Q: What chemical problem does this site on the tetratricopeptide repeat protein from Bryobacteraceae pose for a binder?

A: It is a largely helical surface where methionines and other nonpolar side chains lie among arginines and glutamates. A binder, here a nanobody, has to cover the greasy parts while leaving nearby charges with water or a partner. All structures and binding outcomes here come from computation, not measurement.

Q: These are the sequences, each numbered sequentially along its chain, with no antibody numbering scheme.

Target: MSRLEAVRALVAQDPTNSRIRFMLCMEYLGASDWQQAVSELKELLARDANYVAAYYQAGRASEELGEEDAARAFYRDGIDAARRTGDAHALSELQAALDILG

Starting nanobody: QVQLVESGGGLVQPGGSLRLSCVDSRSIVSDSILNWYRQAPGKERELVAALFPDGSAAYADSVKGRFTISRDNAKNTVYLQMRDLKPEDTAVYYCNLYPLRGFGPSPWGQGTQVTVSS

Co-folded model of the target and the binder:
């Protein structure tokens, strides 16, 4: 059984848990399945707009797809979420990623 | 390149306890999603516990209330405290890390054998 299938089993036990779904997204990123990763990250964020780490990863995956405008949007939305949640570390990282991308 | 070394397994009676350890040579424990997996003979590997950077944890239903995942960043160590062990917990246990700044989990280590029998 792949790590992906093991994580899917955990998702099935608690399907609305954002942290567990984020693990599923990380499996797609690890497999370089950028499209599926972005799809899952969007779904996570639609349910939990304050899951700050998801914005960073969605931006990174969008860059791998060559979709720079999508990446900028994720980074900007992530900055807003980091401010809402008081996450200074995430804010700094998201801003740095946005600055590099231009 | 990440070298994870699992330890702490052994033979224990039903109802007993064990504490598994996993040491990370590269000190990235604090910036990773930390996991314990297990694989019983003839079974597929399953995810039993995850510890997220925010300190929250998730557990498979089969171990909820009995297992606790934790970390000690100063020692670069991940723990799995197992209590009220049952024969069905018999497996090789593996730790794994998902670094937040990168793509993909650490390679599998050798694991540590836990055997629960009377």
């Amino acid at each position: 059984m792949s790590r992906l299938e093991a994580v899917r089993a955990l998702v099935a036990q608690d399907p609305t848990n954002s942290r567990i779904r984020f693990m599923l997204c990380m499996e797609y990123l690890g497999a370089s399945d950028w499209q599926q990763a972005v799809s899952e990250l969007k779904e996570l964020l639609a349910r939990d707009a304050n899951y700050v780490a998801a914005y960073y990863q969605a931006g990174r995956a969008s860059e791998e797809l060559g979709e720079e405008d999508a990446a900028r949007a994720f980074y900007r939305d992530g900055i807003d979420a980091a401010r809402r949640t008081g996450d200074a570390h995430a804010l700094s990282e998201l801003q740095a990623a946005l600055d590099i991308l231009g | 390149q990440v070298q994870l070394v699992e330890s702490g397994g052994g033979l224990v009676q039903p109802g007993g306890s064990l504490r598994l350890s996993c040491v990370d040579s590269r000190s990235i424990v604090s910036d990773s999603i930390l996991n314990w997996y297990r694989q019983a003979p003839g079974k597929e590997r399953e995810l039993v516990a995850a510890l997220f950077p925010d300190g929250s944890a998730a557990y498979a239903d089969s171990v909820k209330g009995r297992f606790t995942i934790s970390r000690d960043n100063a020692k670069n160590t991940v723990y799995l405290q197992m209590r009220d062990l049952k024969p069905e917990d018999t497996a090789v246990y593996y730790c794994n890390l998902y670094p937040l700044r990168g793509f993909g989990p650490s390679p599998w280590g050798q694991g540590t054998q836990v055997t629960v029998s009377s």

Each design alters the best design so far. What does Leu100→Glu, in the nanobody's CDR3 loop, do to predicted affinity?

A: It leaves it about the same. Leu100 hydrogen-bonds through its backbone to the target's Gln57, whereas the glutamate bonds to the target's Tyr51. One polar contact appears to replace another, and the starting design stays the best so far.

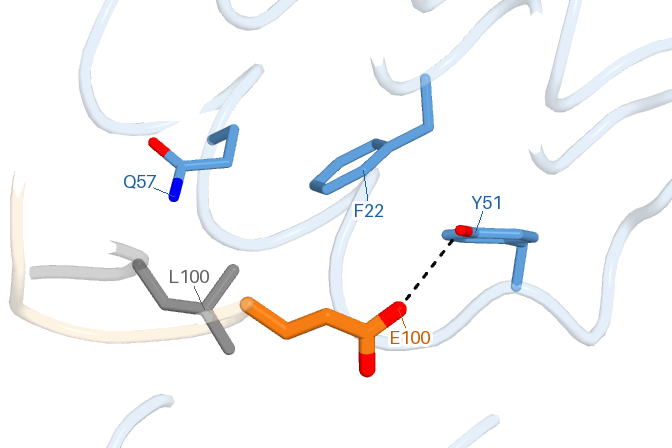
Leu100→Glu near the target's Phe22, Tyr51 and Gln57, with the old side chain gray, the new one orange and target residues blue. The close-ups each come from a single predicted structure, whose polar contacts are dashed; a bond that most other predictions lack is treated as absent in the text.

Q: Claim: Tyr59→Phe, in CDR2, gives a better predicted binder. Agree or disagree?

A: Disagree; it is about equal. Tyr59 only grazes the target's Leu10 and Gln13. Phe59 makes a backbone hydrogen bond to Gln13, and the binder's Asp54 settles against the target's Arg19. The tyrosine hydroxyl seems to matter little, and the mutation is not kept.

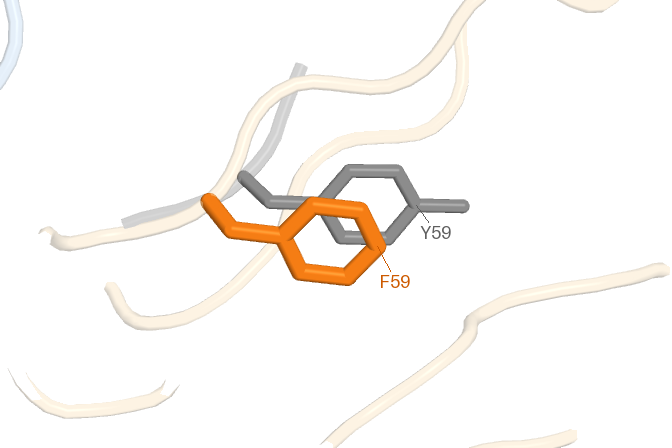
Tyr59→Phe, with no target residue close enough to be drawn.

Q: Characterise the predicted effect of Tyr98→Arg, in CDR3.

A: Favourable: binding improves. Tyr98 rests against the target's Met26 and Glu27. Arginine keeps that packing, adds a salt bridge to Glu27 and hydrogen-bonds to the backbone of Met26. Elsewhere, the binder's Asp61 gains a hydrogen bond to the target's Gln13. A long side chain with a positive tip plausibly suits a methionine next to an acid. This becomes the best design so far.

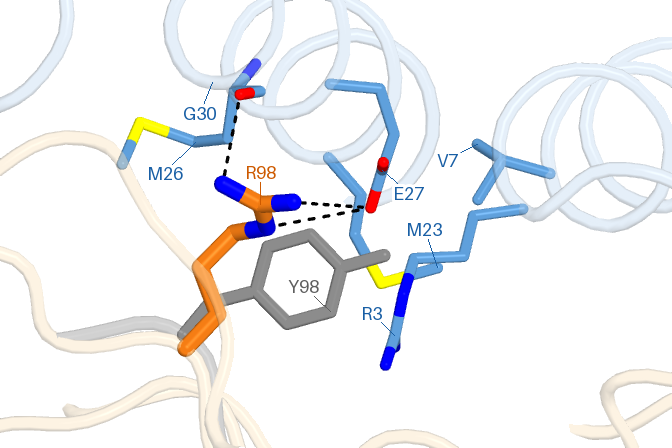
Tyr98→Arg among the target's Arg3, Met23, Met26 and Glu27.

Q: With Arg98 in place, is Phe103→Arg, also in CDR3, expected to engage the target more strongly?

A: No, far less strongly. Phe103 lies against the target's Leu29, Trp34 and Arg60, and shares a backbone hydrogen bond with Gly30. The variant cannot be placed reliably on the target, so its contacts are unknown. A positive charge near Arg60 may be unwelcome in this design, but that is conjecture. Phe103 stays.

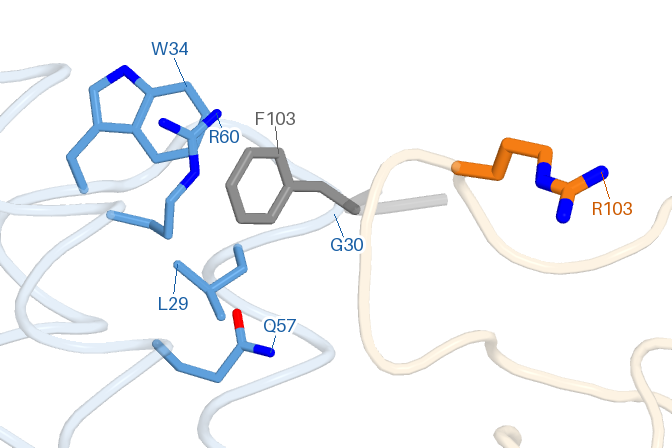
Phe103→Arg, laid onto the earlier design's pose, near the target's Leu29, Trp34 and Arg60.

Q: Does Phe103→Ser reduce predicted binding?

A: Yes, it reduces it. Serine is small and polar, and it holds no lasting contact with the target where the ring touched Leu29, Trp34 and Arg60. The mutation is dropped.

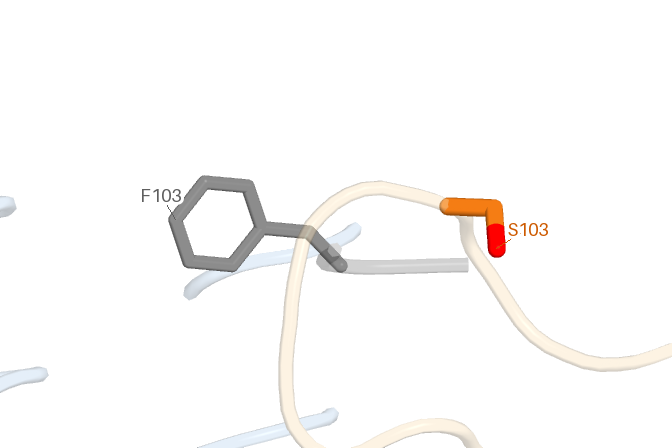
Phe103→Ser, with the old binder laid onto the new pose and no target residue close enough to be drawn.

Q: What does Phe103→Leu do to predicted affinity?

A: It leaves it roughly unchanged. Leucine also fails to keep the ring's contacts, and the binder's Tyr59 loses its backbone hydrogen bond to the target's Gln13. Contacts therefore don't explain why leucine fares better than serine, though nonpolar bulk may suit the loop in this design. Phe103 remains.

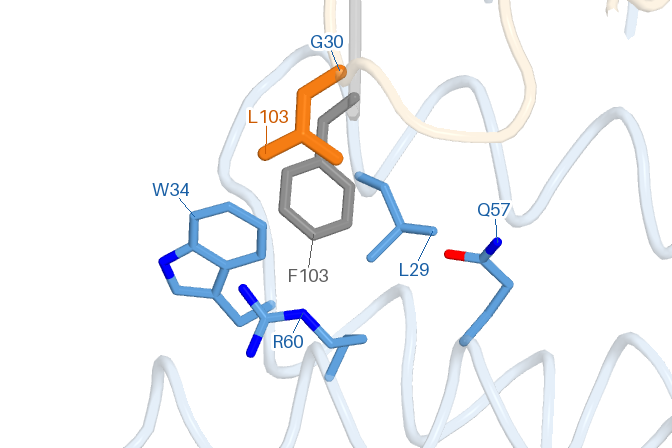
Phe103→Leu near the target's Leu29, Trp34 and Arg60.

Q: Claim: Phe52→Gln, in CDR2, improves predicted binding. Agree or disagree?

A: Disagree; it is predicted to bind far worse. Phe52 sits against the target's Arg19 and Met23, and a flat ring is a good partner for both an arginine side chain and a methionine. With glutamine, no trustworthy arrangement of the complex emerges. The ring is probably an anchor, and it is retained.

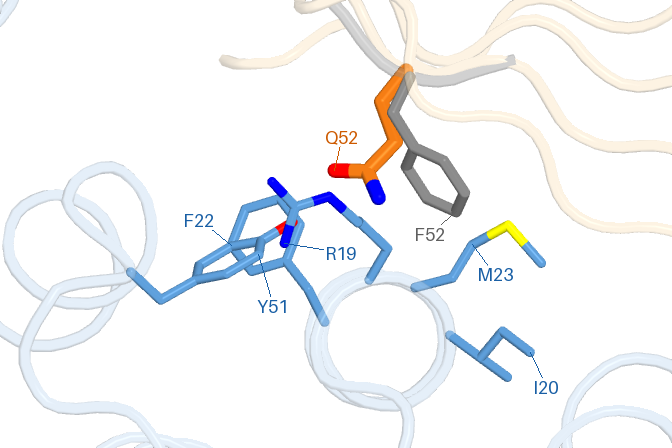
Phe52→Gln, laid onto the earlier design's pose, near the target's Arg19, Ile20, Phe22 and Met23.

Q: Characterise the predicted effect of Arg101→Leu, in CDR3.

A: Favourable: binding strengthens. Arg101 forms a salt bridge with the target's Glu93. Leucine gives that up and nestles among Ala53, Tyr56, Ala90 and Glu93. The binder's Leu100 also gains contact with Ala53, and its Gly102 makes a backbone hydrogen bond to the target's Gln57. Filling this mostly nonpolar hollow seems worth more than the ion pair. The best design so far now carries Arg98 and Leu101.

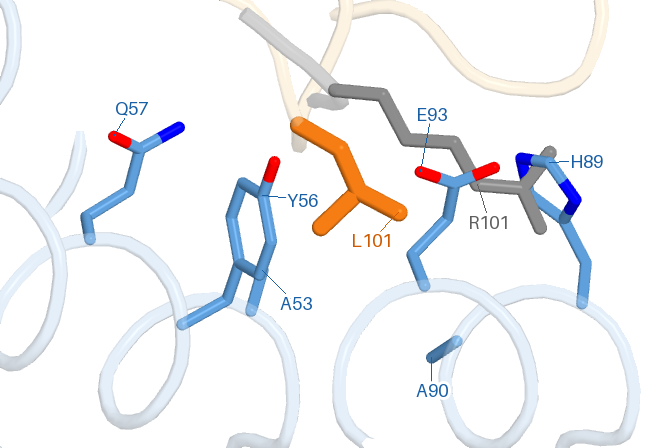
Arg101→Leu, with the old binder laid onto the new pose, among the target's Ala53, Tyr56, Ala90 and Glu93.

Q: Will Ala58→Ser, in CDR2, give stronger binding in the model?

A: No, predicted binding is about as strong. Both side chains touch the target's Ile20, and the added hydroxyl picks up no hydrogen bond to the target. Either small residue seems to fit, and Ala58 stays.

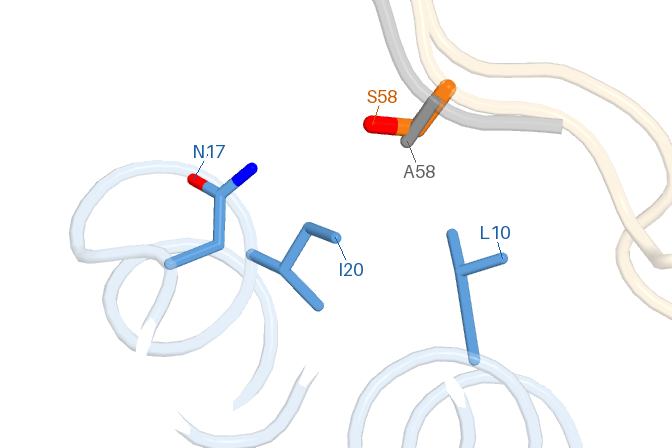
Ala58→Ser near the target's Leu10, Asn17 and Ile20.

Q: Does Ile33→Leu, in CDR1, reduce predicted binding?

A: Yes, it does. Ile33 meets the target's Phe22 and Met23, while leucine meets Met23 and Met26. Contacts shift farther away too. The binder's Tyr37 reaches the target's Arg3 and Glu27, and its Arg45 makes a backbone bond with Arg3. Meanwhile, the binder's Leu47 leaves the target's Leu10, and Tyr59 and Asp61 lose their backbone bonds to Gln13. Moving a branch in the side chain apparently changes how the whole nanobody sits. Ile33 is kept.

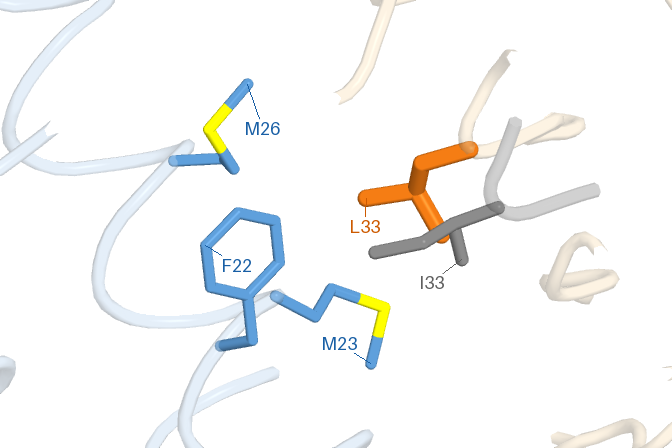
Ile33→Leu beside the target's Phe22, Met23 and Met26.

Q: What does Leu100→Phe do to predicted affinity?

A: It lowers it. By now Leu100 touches the target's Phe22 and Ala53, besides its backbone bond to Gln57. Phenylalanine keeps all of these and reaches Tyr51, and the binder's Tyr37 gains contact with the target's Arg3. However, the binder's Arg98 loses its bond to the Met26 backbone, Phe52 parts from Ile20, and Pro105 parts from Arg3. The larger ring may fit at the expense of contacts elsewhere, and it is not carried forward.

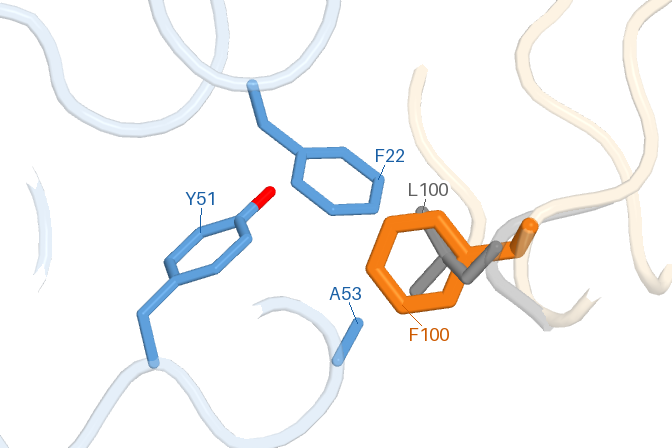
Leu100→Phe beside the target's Phe22, Tyr51 and Ala53.

Q: Claim: the Ser56→Gln variant, altered in CDR2, is a better predicted binder. Agree or disagree?

A: Disagree; the two are about level. Ser56 hydrogen-bonds to the target's Arg19, while glutamine simply leans against it. That hydrogen bond looks dispensable or easily offset. Ser56 stays.

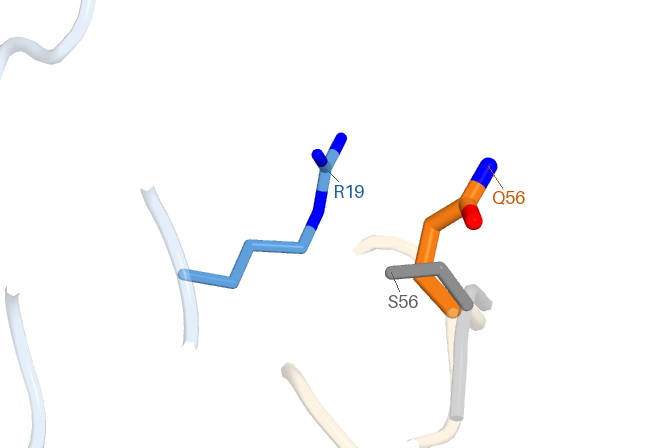
Ser56→Gln next to the target's Arg19.

Q: Characterise the predicted effect of Phe103→Ile.

A: Neutral: binding is essentially unaltered. In the best design so far, Phe103 touches only the target's Arg60, and isoleucine makes no persistent contact. As with leucine, a bulky nonpolar substitute is tolerated without any gain, so Phe103 remains.

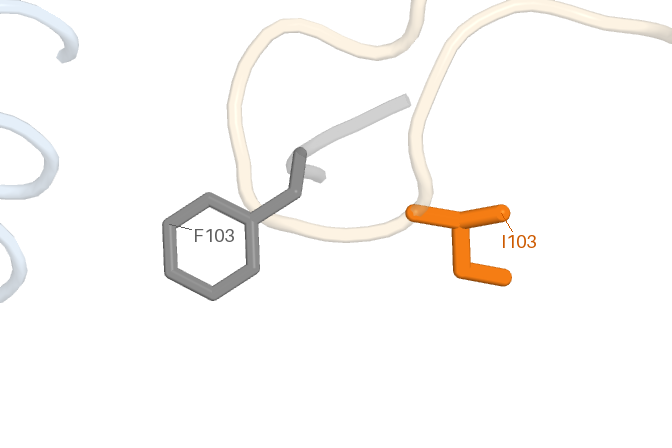
Phe103→Ile, with the old binder laid onto the new pose and no target residue close enough to be drawn.

Q: Is Arg98→Phe expected to engage the target more strongly?

A: No, less strongly. Phenylalanine still lies against the target's Met26, but it can make neither the salt bridge to Glu27 nor the hydrogen bond to the Met26 backbone. The binder's Tyr59 and Asp61 also lose their backbone bonds to Gln13, and Asn96 loses its bond to Arg3. New contacts from the binder's Tyr37, Leu47 and Lys64 do not make up the difference. Arg98 seems worth having even close to the target's like-charged Arg3, and it stays.

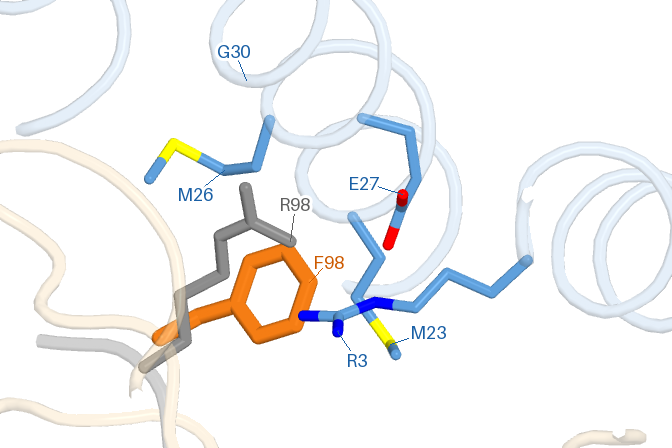
Arg98→Phe among the target's Arg3, Met23, Met26 and Glu27.

Q: Does Leu100→Glu reduce predicted binding now that Arg98 and Leu101 are present?

A: No, it increases it. Glutamate keeps leucine's contacts with the target's Phe22 and Ala53 and the backbone bond to Gln57, and adds a hydrogen bond to Tyr51. In the starting design, the Tyr51 bond came as an exchange; here it is an addition. The earlier mutations may position the loop so that glutamate's carbon chain can pack while its tip reaches the tyrosine hydroxyl, though their separate roles are untested. Glu100 joins the best design so far.

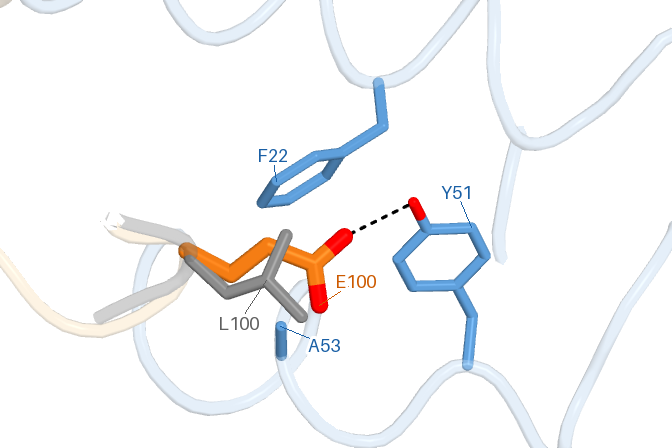
Leu100→Glu beside the target's Phe22, Tyr51 and Ala53.

Q: What does Phe103→Arg do to predicted affinity in this design?

A: It leaves it about where it is. The ring's contact with the target's Arg60 gives way to a salt bridge with Glu64, perhaps offset by the nearness of Arg60's positive charge. The same mutation was heavily penalised before Leu101 and Glu100 arrived, when Phe103 had broader contacts, so its cost evidently depends on the rest of the loop. Phe103 is kept.

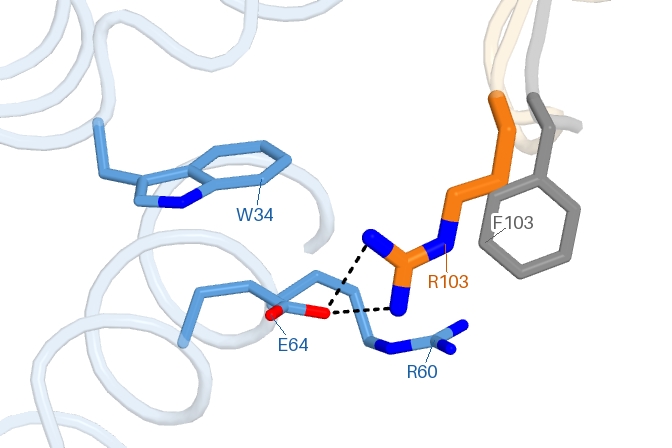
Phe103→Arg near the target's Trp34, Arg60 and Glu64.

Q: Claim: Arg98→Tyr, which restores the starting residue, gives a better predicted binder. Agree or disagree?

A: Disagree; the prediction is far worse. Tyrosine touches the target's Met23, Met26 and Glu27 and hydrogen-bonds to Glu27, but the salt bridge and the bond to the Met26 backbone are gone. The binder's Leu47 also loses the target's Val7, and Asp61 loses a hydrogen bond to Gln13. A neutral hydrogen bond appears to be a poor substitute for the charged pairing, although the contacts don't explain why the drop is so steep. Arg98 stays.

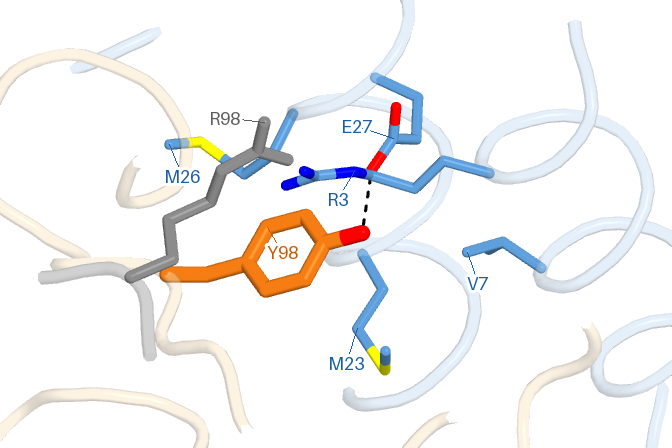
Arg98→Tyr among the target's Val7, Met23, Met26 and Glu27.

Q: Which design is best overall?

A: The one carrying Tyr98→Arg, Leu100→Glu and Arg101→Leu, all in CDR3. It is predicted to bind far better than the starting nanobody, with moderate confidence in the modelled interface.

Final nanobody: QVQLVESGGGLVQPGGSLRLSCVDSRSIVSDSILNWYRQAPGKERELVAALFPDGSAAYADSVKGRFTISRDNAKNTVYLQMRDLKPEDTAVYYCNLRPELGFGPSPWGQGTQVTVSS

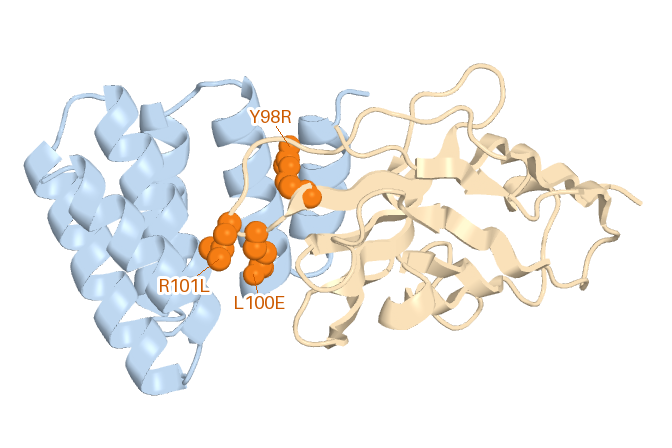
The whole final complex, with the target pale blue, the binder pale orange and the side chains that differ from the start as orange spheres.

Q: What does this target want from a binder?

A: The predictions favour nonpolar cover for the patch around the target's Phe22 and Met23, with isoleucine at binder position 33 and phenylalanine at 52. Around them, the binder's Leu47 covers the target's Ala6, Val7 and Leu10, Asp54 pairs with Arg19, and Asp61 bonds to Gln13, though those binder positions are not varied here.

In CDR3, the predictions favour arginine at 98 for the target's Glu27 and Met26 backbone, and leucine at 101 for the hollow by Ala53, Tyr56 and Ala90. With those in place, they favour glutamate at 100 to reach Tyr51. Positions 56, 58 and 59 tolerate the modest changes tried.

The predictions argue against glutamine at 52, leucine at 33, and an aromatic ring at 98 or 100. At 103, a bulky nonpolar residue is the safest choice, since serine is penalised and arginine is tolerated in only one of the two loop settings tried.